Substitutions in a nanobody designed against EOG090X0O5J

The target, EOG090X0O5J from Anomopoda (possibly one domain of it): MLSLKTAIGLNSNLFRFAFSRQIFLSSRKQVDSEEPPIDANETATPITVGLEKTINSVTLLGRVGSNPVKRGSLEHPVVTFSLATHSNYSYPNGEVSQKTEWHRICVFKPYLRESVLKFTNKGQRLLVQGRIIYGEVKENEGNFRHTCSIVADDVISFKNGA

The starting nanobody, numbered sequentially along its chain: QVQLVESGGGLVQAGDSLRLSCAASGRGTEDLYTAWFRQAPGKEREFVAAIDQDGDDPYYADSVRGRFTISKDNAKNTVNLRMNSLKSEDTAIYYCAAGYFWGPDGLRDKSEYDYWGQGTQVTVSS

All structures and outcomes described here were computed rather than measured, and they remain unverified predictions.

Trial 1. The substitutions F101W, G103I, S111N and Y113F, all in CDR3, gave a variant that ranked lower than the starting design. They added bulk at positions 101, 103 and 111 and removed a hydroxyl at 113. Neither design could be placed reliably on the target, so no contact explained the difference.

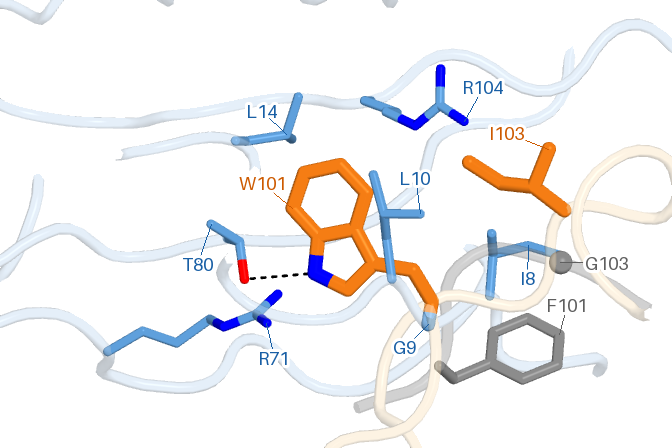
F101W and G103I are shown near target Leu14, Arg71, Thr80 and Arg104, with old side chains in gray, new ones in orange and target residues in blue. Throughout, dashed lines are the polar contacts of just the one model drawn; a bond that most other predictions lack is treated as absent in the text.

Trial 2. With F101H and W102F in CDR3, predicted binding was weaker than for the starting design. Both positions kept a ring, but the first became more polar and the second smaller. The binding geometry remained uncertain, leaving the cause open.

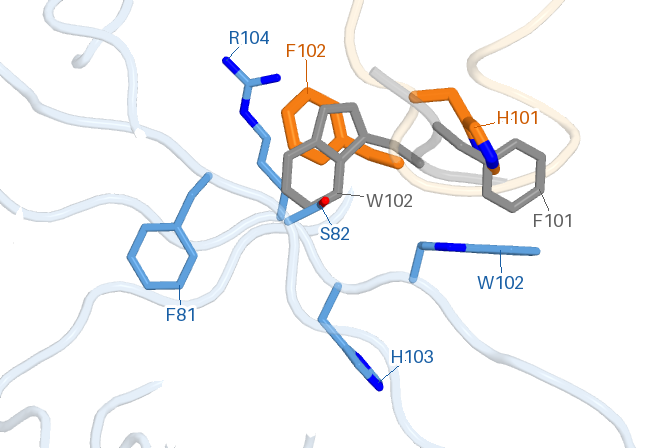
W102F and F101H are shown with target Phe81, Ser82, Trp102 and Arg104, the old binder overlaid on the new pose.

Trial 3. D31L in CDR1, D54H in CDR2, and D109E and Y113H in CDR3 together ranked worse than the starting design. The set removed negative charge from the first two loops and lengthened the acidic side chain at 109. There was again no dependable pose from which to read contacts.

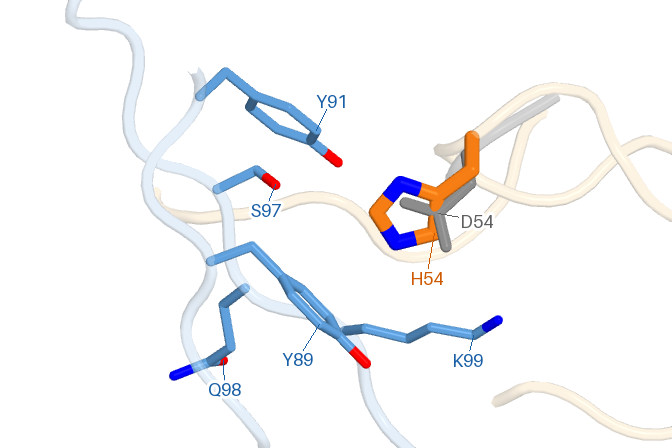
D54H is shown with target Tyr89, Tyr91, Gln98 and Lys99, the old binder overlaid on the new pose.

Trial 4. A variant carrying W102T and E112T was predicted to bind worse than the starting design. Small, branched threonines replaced a broad indole ring and a negatively charged side chain in CDR3. Whether either original residue touched the target could not be told at this stage.

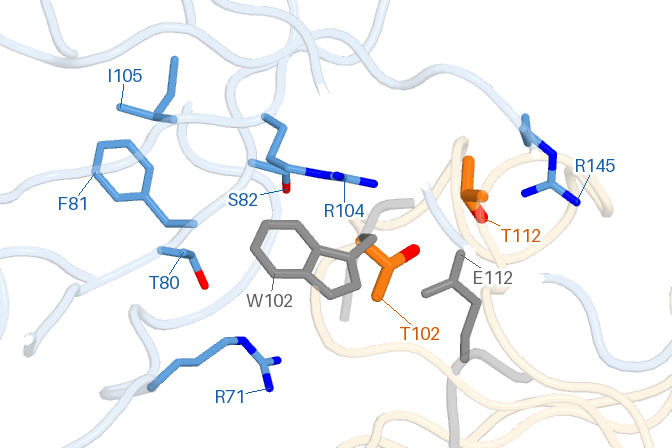
W102T and E112T are shown with target Thr80, Phe81, Ser82, Arg104 and Arg145.

Trial 5. Combining Y33N in CDR1 with F101H, W102Q and Y113E in CDR3 lowered the ranking. Each substitution exchanged a large aromatic side chain for a more polar one, which may have removed useful packing surface, although no trustworthy pose was available to show it. The starting design remained the current lead.

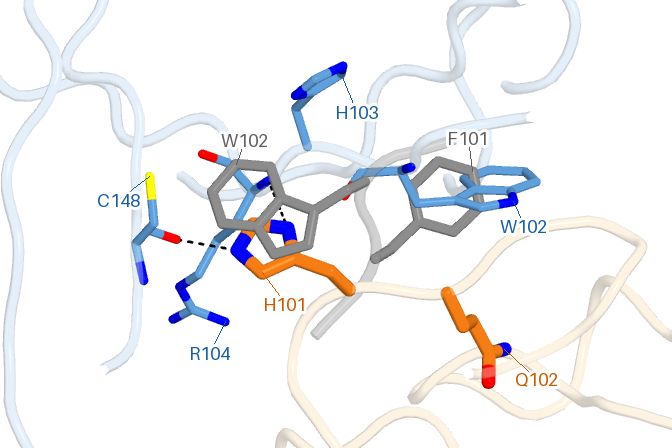
W102Q and F101H are shown with target Trp102, His103, Arg104 and Cys148, the old binder overlaid on the new pose.

Trial 6. With G106E and D109Y in CDR3, the nanobody ranked far higher than the starting design. It now had a well-defined pose, in which binder Tyr109 lay against target Glu139 and Arg145, while binder Glu106 only grazed that arginine. A tyrosine ring offers a flat surface to long charged side chains, and it avoids the repulsion an aspartate could meet near a glutamate. This suggested a role for Tyr109, but the trial did not separate the two substitutions. Both were carried forward in the current lead.

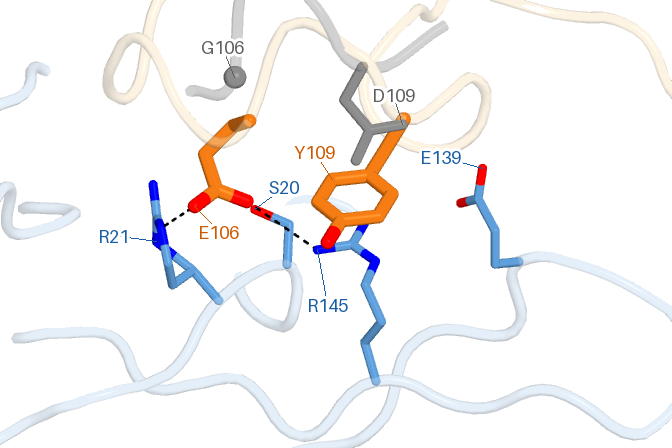
D109Y and G106E are shown with target Ser20, Arg21, Glu139 and Arg145.

Trial 7. Y109Q and E112Q made predicted binding far weaker than that of the current lead. Binder Glu112 had formed salt bridges with target Arg104 and Arg145, whereas neutral Gln112 made only a hydrogen bond to Arg104. Binder Gln109 just brushed target Arg145, without the packing of the ring. The pose also moved, separating binder Trp102 from target Phe81 and binder Lys110 from target Glu139. Losing both charge and aromatic surface probably loosened CDR3's hold on the arginines.

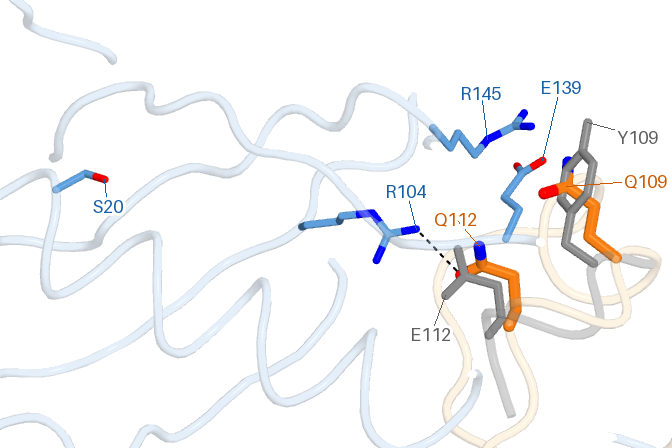
E112Q and Y109Q are shown with target Ser20, Arg104, Glu139 and Arg145.

Trial 8. The pair D31P in CDR1 and Y109G in CDR3 ranked far worse than the current lead. Binder Asp31 had rested on target Val69, and binder Tyr109 on target Glu139 and Arg145, but the variant had no reliable pose. Glycine leaves no side chain to pack, and proline restricts a loop's backbone, so either could have contributed.

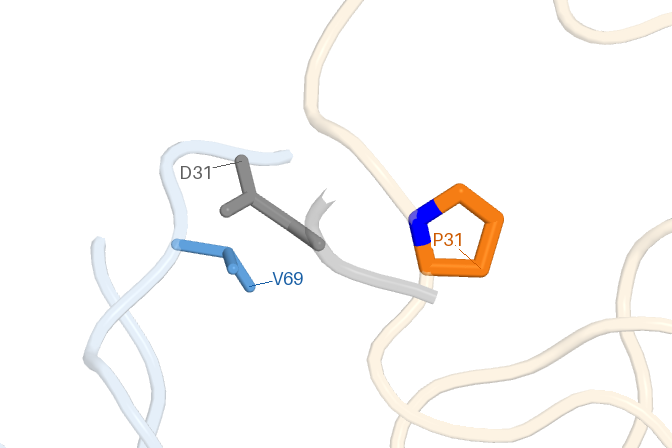
D31P is shown beside target Val69, with the variant overlaid on the earlier design's pose.

Trial 9. With Y109D and K110R, the nanobody was predicted to bind worse than the current lead. The restored Asp109 formed a salt bridge with target Arg145 but also brought its negative charge close to target Glu139, a plausible penalty. Binder Lys110 had packed against Glu139, made a backbone hydrogen bond to it and hydrogen-bonded to target Asn140; Arg110 merely skimmed Asn140. In the altered pose, binder Ser111 lost its hydrogen bonds to target Glu139, and binder Asp114 its salt bridge to target Arg71. The new charge pair apparently could not repay these losses.

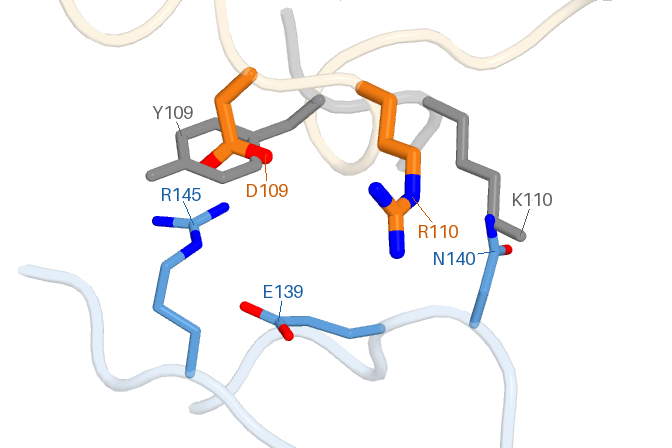
Y109D and K110R are shown with target Glu139, Asn140 and Arg145.

Trial 10. F101M, W102G, S111T and D114Y, all in CDR3, ranked far lower than the current lead. Every replaced residue had been at the interface. Binder Phe101 had packed against target Ser66 and Trp102, and the binder's own Trp102 had covered target Thr80, Phe81, Ser82 and Arg104. Binder Ser111 had hydrogen-bonded to target Glu139 and Arg145, and binder Asp114 had paired with target Arg71. The variant could not be placed with confidence, probably because so much packing and charge pairing was disturbed at once.

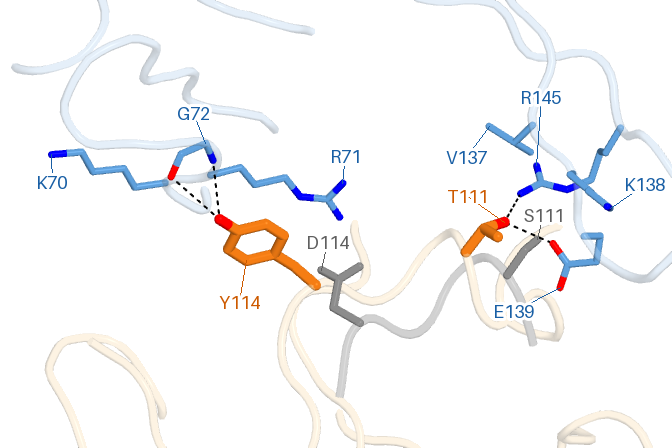
S111T and D114Y are shown with target Arg71, Val137, Glu139 and Arg145.

Trial 11. L32Y in CDR1 and Y100M in CDR3 made predicted binding stronger. Binder Leu32 had made no consistent contact, whereas Tyr32 reached target Val69. Binder Met100 kept the former tyrosine's contacts with target Val69 and Arg71 and added Thr80, perhaps because a flexible side chain fitted these strand residues more closely. As the pose adjusted, binder Asp31 gained packing and a hydrogen bond with target Asn67, and binder Phe101 a backbone hydrogen bond to target Ser82. The credit belonged to the pair, and this variant became the current lead.

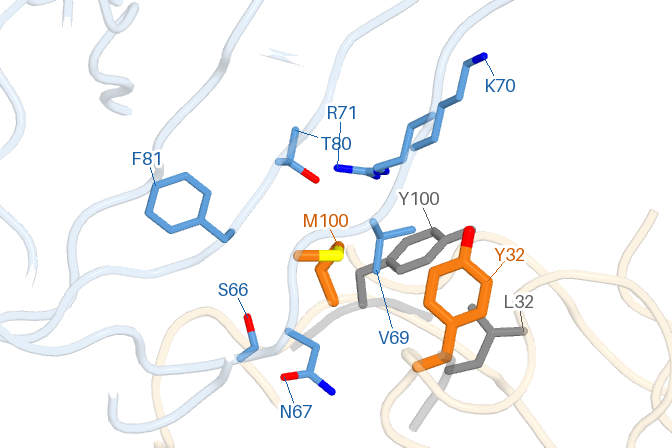
Y100M and L32Y are shown with target Asn67, Val69, Arg71 and Thr80.

Trial 12. A variant with Y33H in CDR1 and P104G, R108H and Y109L in CDR3 ranked far worse than the current lead. Binder Tyr33 had hydrogen-bonded to target Lys122, binder Pro104 had leaned on target Trp102, and binder Arg108 had scarcely met target Glu139. No clear pose survived. Glycine may have made the loop too flexible, and leucine lacked the flat face that Tyr109 had presented to target Glu139 and Arg145, but the individual effects were unresolved.

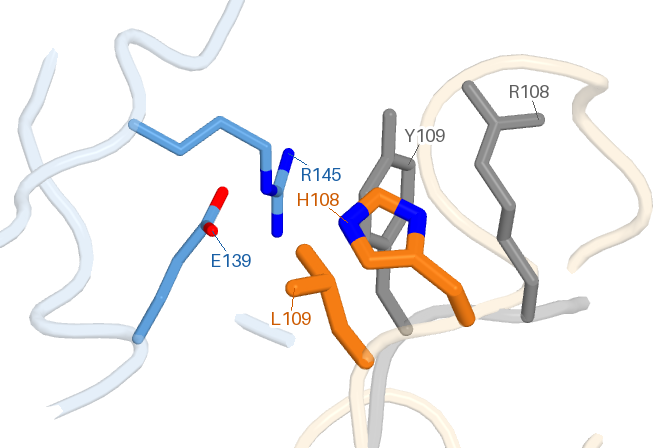
Y109L and R108H are shown with target Glu139 and Arg145.

Trial 13. After D31R, Q53P, P104F and E112D, spread over all three CDRs, predicted binding was far weaker than for the current lead, and the pose became uncertain. Binder Asp31 had engaged target Asn67, while binder Gln53 had only lightly touched target Asn67 and Lys122. Binder Asp112 kept the negative charge but may have been too short to pair well with target Arg104 and Arg145. Reversing the charge at 31, or adding and removing prolines, could equally have been responsible.

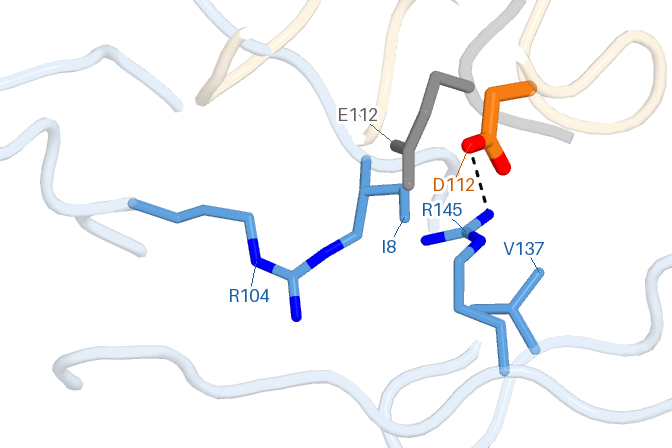
E112D is shown with target Ile8, Arg104, Val137 and Arg145.

Trial 14. F101I and K110R together ranked far lower than the current lead. Binder Phe101 had packed against target Trp102 and made a backbone hydrogen bond to target Ser82; Ile101 did neither and only grazed target Arg71. Binder Arg110 kept a faint contact with target Glu139 but none of the lysine's hydrogen bonds. The nanobody shifted, and its Asp31, Tyr32 and Met100 lost their packing against target Asn67, Val69 and Thr80, respectively. A branched aliphatic side chain was plausibly a poor replacement for a ring beside the target's tryptophan.

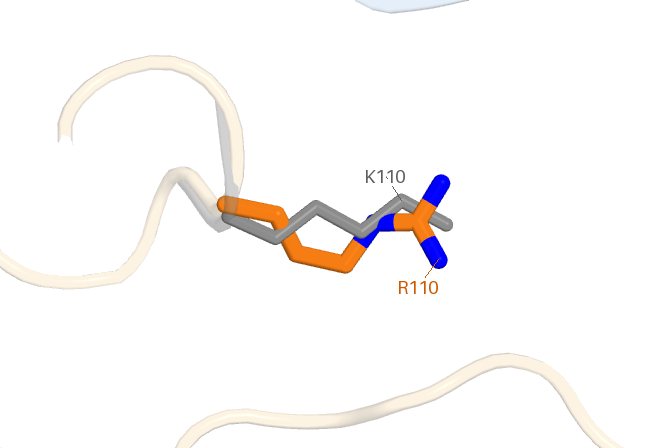
K110R is shown with the old binder overlaid on the new pose and no target residue near enough to draw.

Trial 15. With G28I, E30S and T34M in CDR1 and K110R in CDR3, the nanobody was predicted to bind better, and it became the current lead. None of these CDR1 positions made a lasting target contact before or after. Binder Arg110 retained only the backbone hydrogen bond to target Glu139. In the shifted pose, binder Gln53 packed against target Asn67 and hydrogen-bonded to its backbone, taking over from binder Asp31. Binder Phe101 regained target Ser66, while binder Met100 left target Thr80. These exchanges did not clearly explain the gain, which may have come from a change in CDR1's shape. K110R had also appeared in two lower-ranking variants, so its own value was unclear.

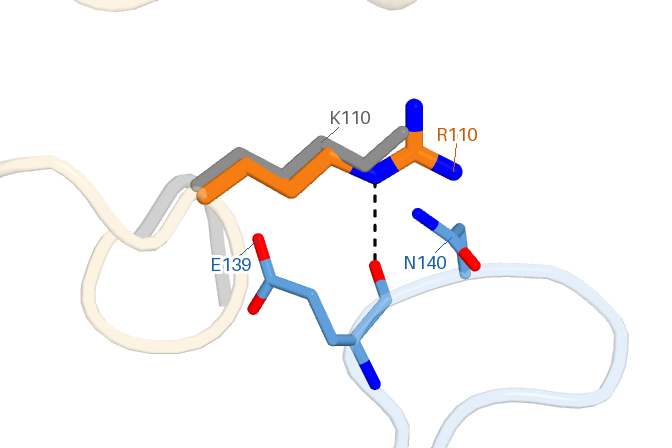
K110R is shown with target Glu139 and Asn140.

Trial 16. D31S in CDR1 with F101W, G103R and Y109Q in CDR3 ranked far worse than the current lead. Binder Asp31 and Gly103 had made only marginal contacts, with target Val69 and Trp102 respectively, whereas binder Phe101 and Tyr109 had both been packed into the interface. The variant had no dependable pose. Extra bulk at 101 and 103 may have crowded the target's tryptophan, while glutamine again removed the ring at 109.

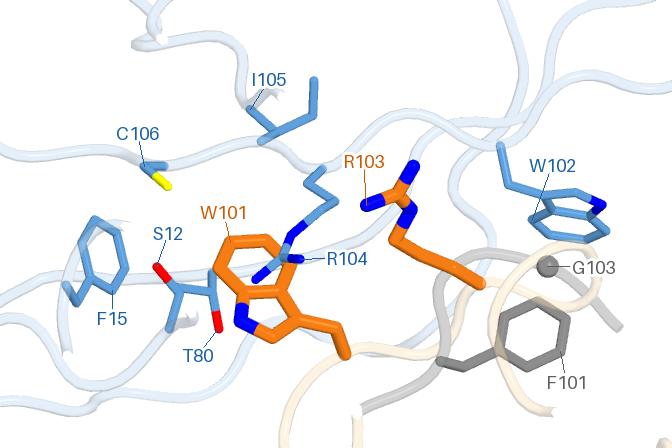
F101W and G103R are shown with target Phe15, Thr80, Trp102 and Arg104.

Trial 17. With D31N and G103V, predicted binding was far weaker than for the current lead. Binder Asn31 brushed target Val69 just as the aspartate had. Binder Val103 gained packing against target Trp102 and Arg104, and other contacts appeared, including a salt bridge from binder Asp54 to target Lys122. However, binder Met100 lost target Val69, and binder Phe101, though now touching target Leu14, lost target Ser66 and its backbone hydrogen bond to Ser82. The valine may have pushed its neighbours out of place, costing more than the new contacts provided.

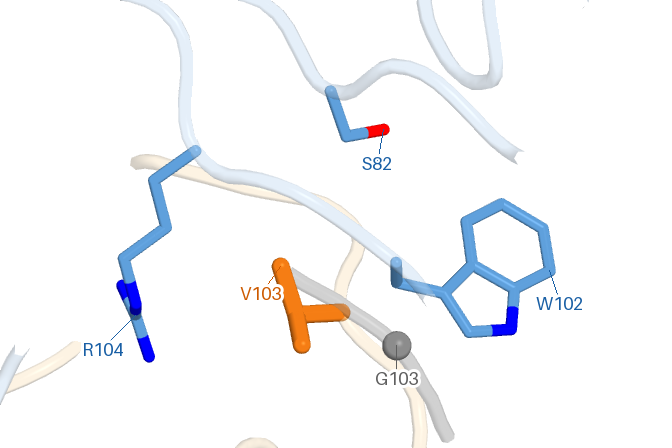
G103V is shown with target Ser82, Trp102 and Arg104.

The best design overall came from trial 15 and carried G28I, E30S, L32Y, T34M, Y100M, G106E, D109Y and K110R. It ranked far higher than the starting design, and its interface was predicted with confidence.

Its sequence: QVQLVESGGGLVQAGDSLRLSCAASGRITSDYYMAWFRQAPGKEREFVAAIDQDGDDPYYADSVRGRFTISKDNAKNTVNLRMNSLKSEDTAIYYCAAGMFWGPDELRYRSEYDYWGQGTQVTVSS

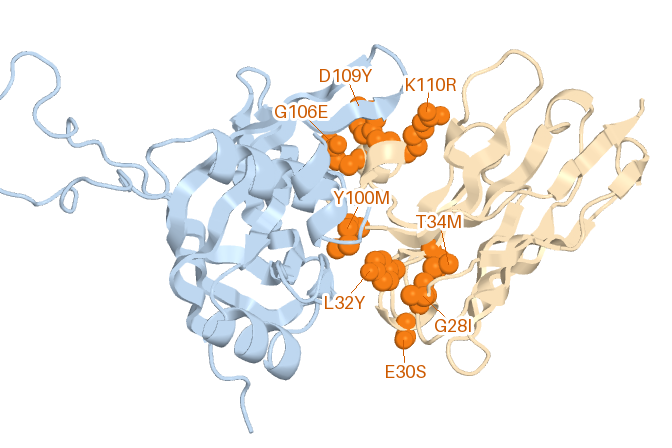
The whole final complex is shown with the target in pale blue, the binder in pale orange and side chains that differ from the start as orange spheres.

Against this target, the predictions favored an interface carried mainly by CDR3. The first part of that loop supplied packing: flexible Met100 against target Val69 and Arg71, Phe101 and Pro104 against the target's Trp102, and the binder's large Trp102 across target Thr80 to Ser82 and Arg104. The second part complemented the target's charges. Binder Glu106 and Glu112 paired with target Arg104 and Arg145, and binder Asp114 with target Arg71. Where target Glu139 and Arg145 presented opposite charges, the favored partners were neutral: an aromatic tyrosine at binder position 109 and a small, hydrogen-bonding serine at 111. Either lysine or arginine at 110 could support the backbone hydrogen bond to target Glu139.

In the other loops, the favored design placed aromatic Tyr32 and Tyr33 against target Val69 and Ser66, polar Gln53 at target Asn67, and acidic Asp52 and Asp57 beside target Lys122, although those aspartates were never varied.

Because substitutions always came in groups, preferences at single positions remained inferences. The predictions consistently disfavored variants that replaced binder Phe101, Trp102, Pro104 or Tyr109, neutralized or shortened Glu112, or enlarged Gly103. Every variant altering binder Asp31 also ranked lower, despite its marginal final contact. They favored keeping the CDR3 rings at 101, 102 and 109, leaving position 103 small, and offering acidic side chains to the target's arginines while keeping them clear of its Glu139.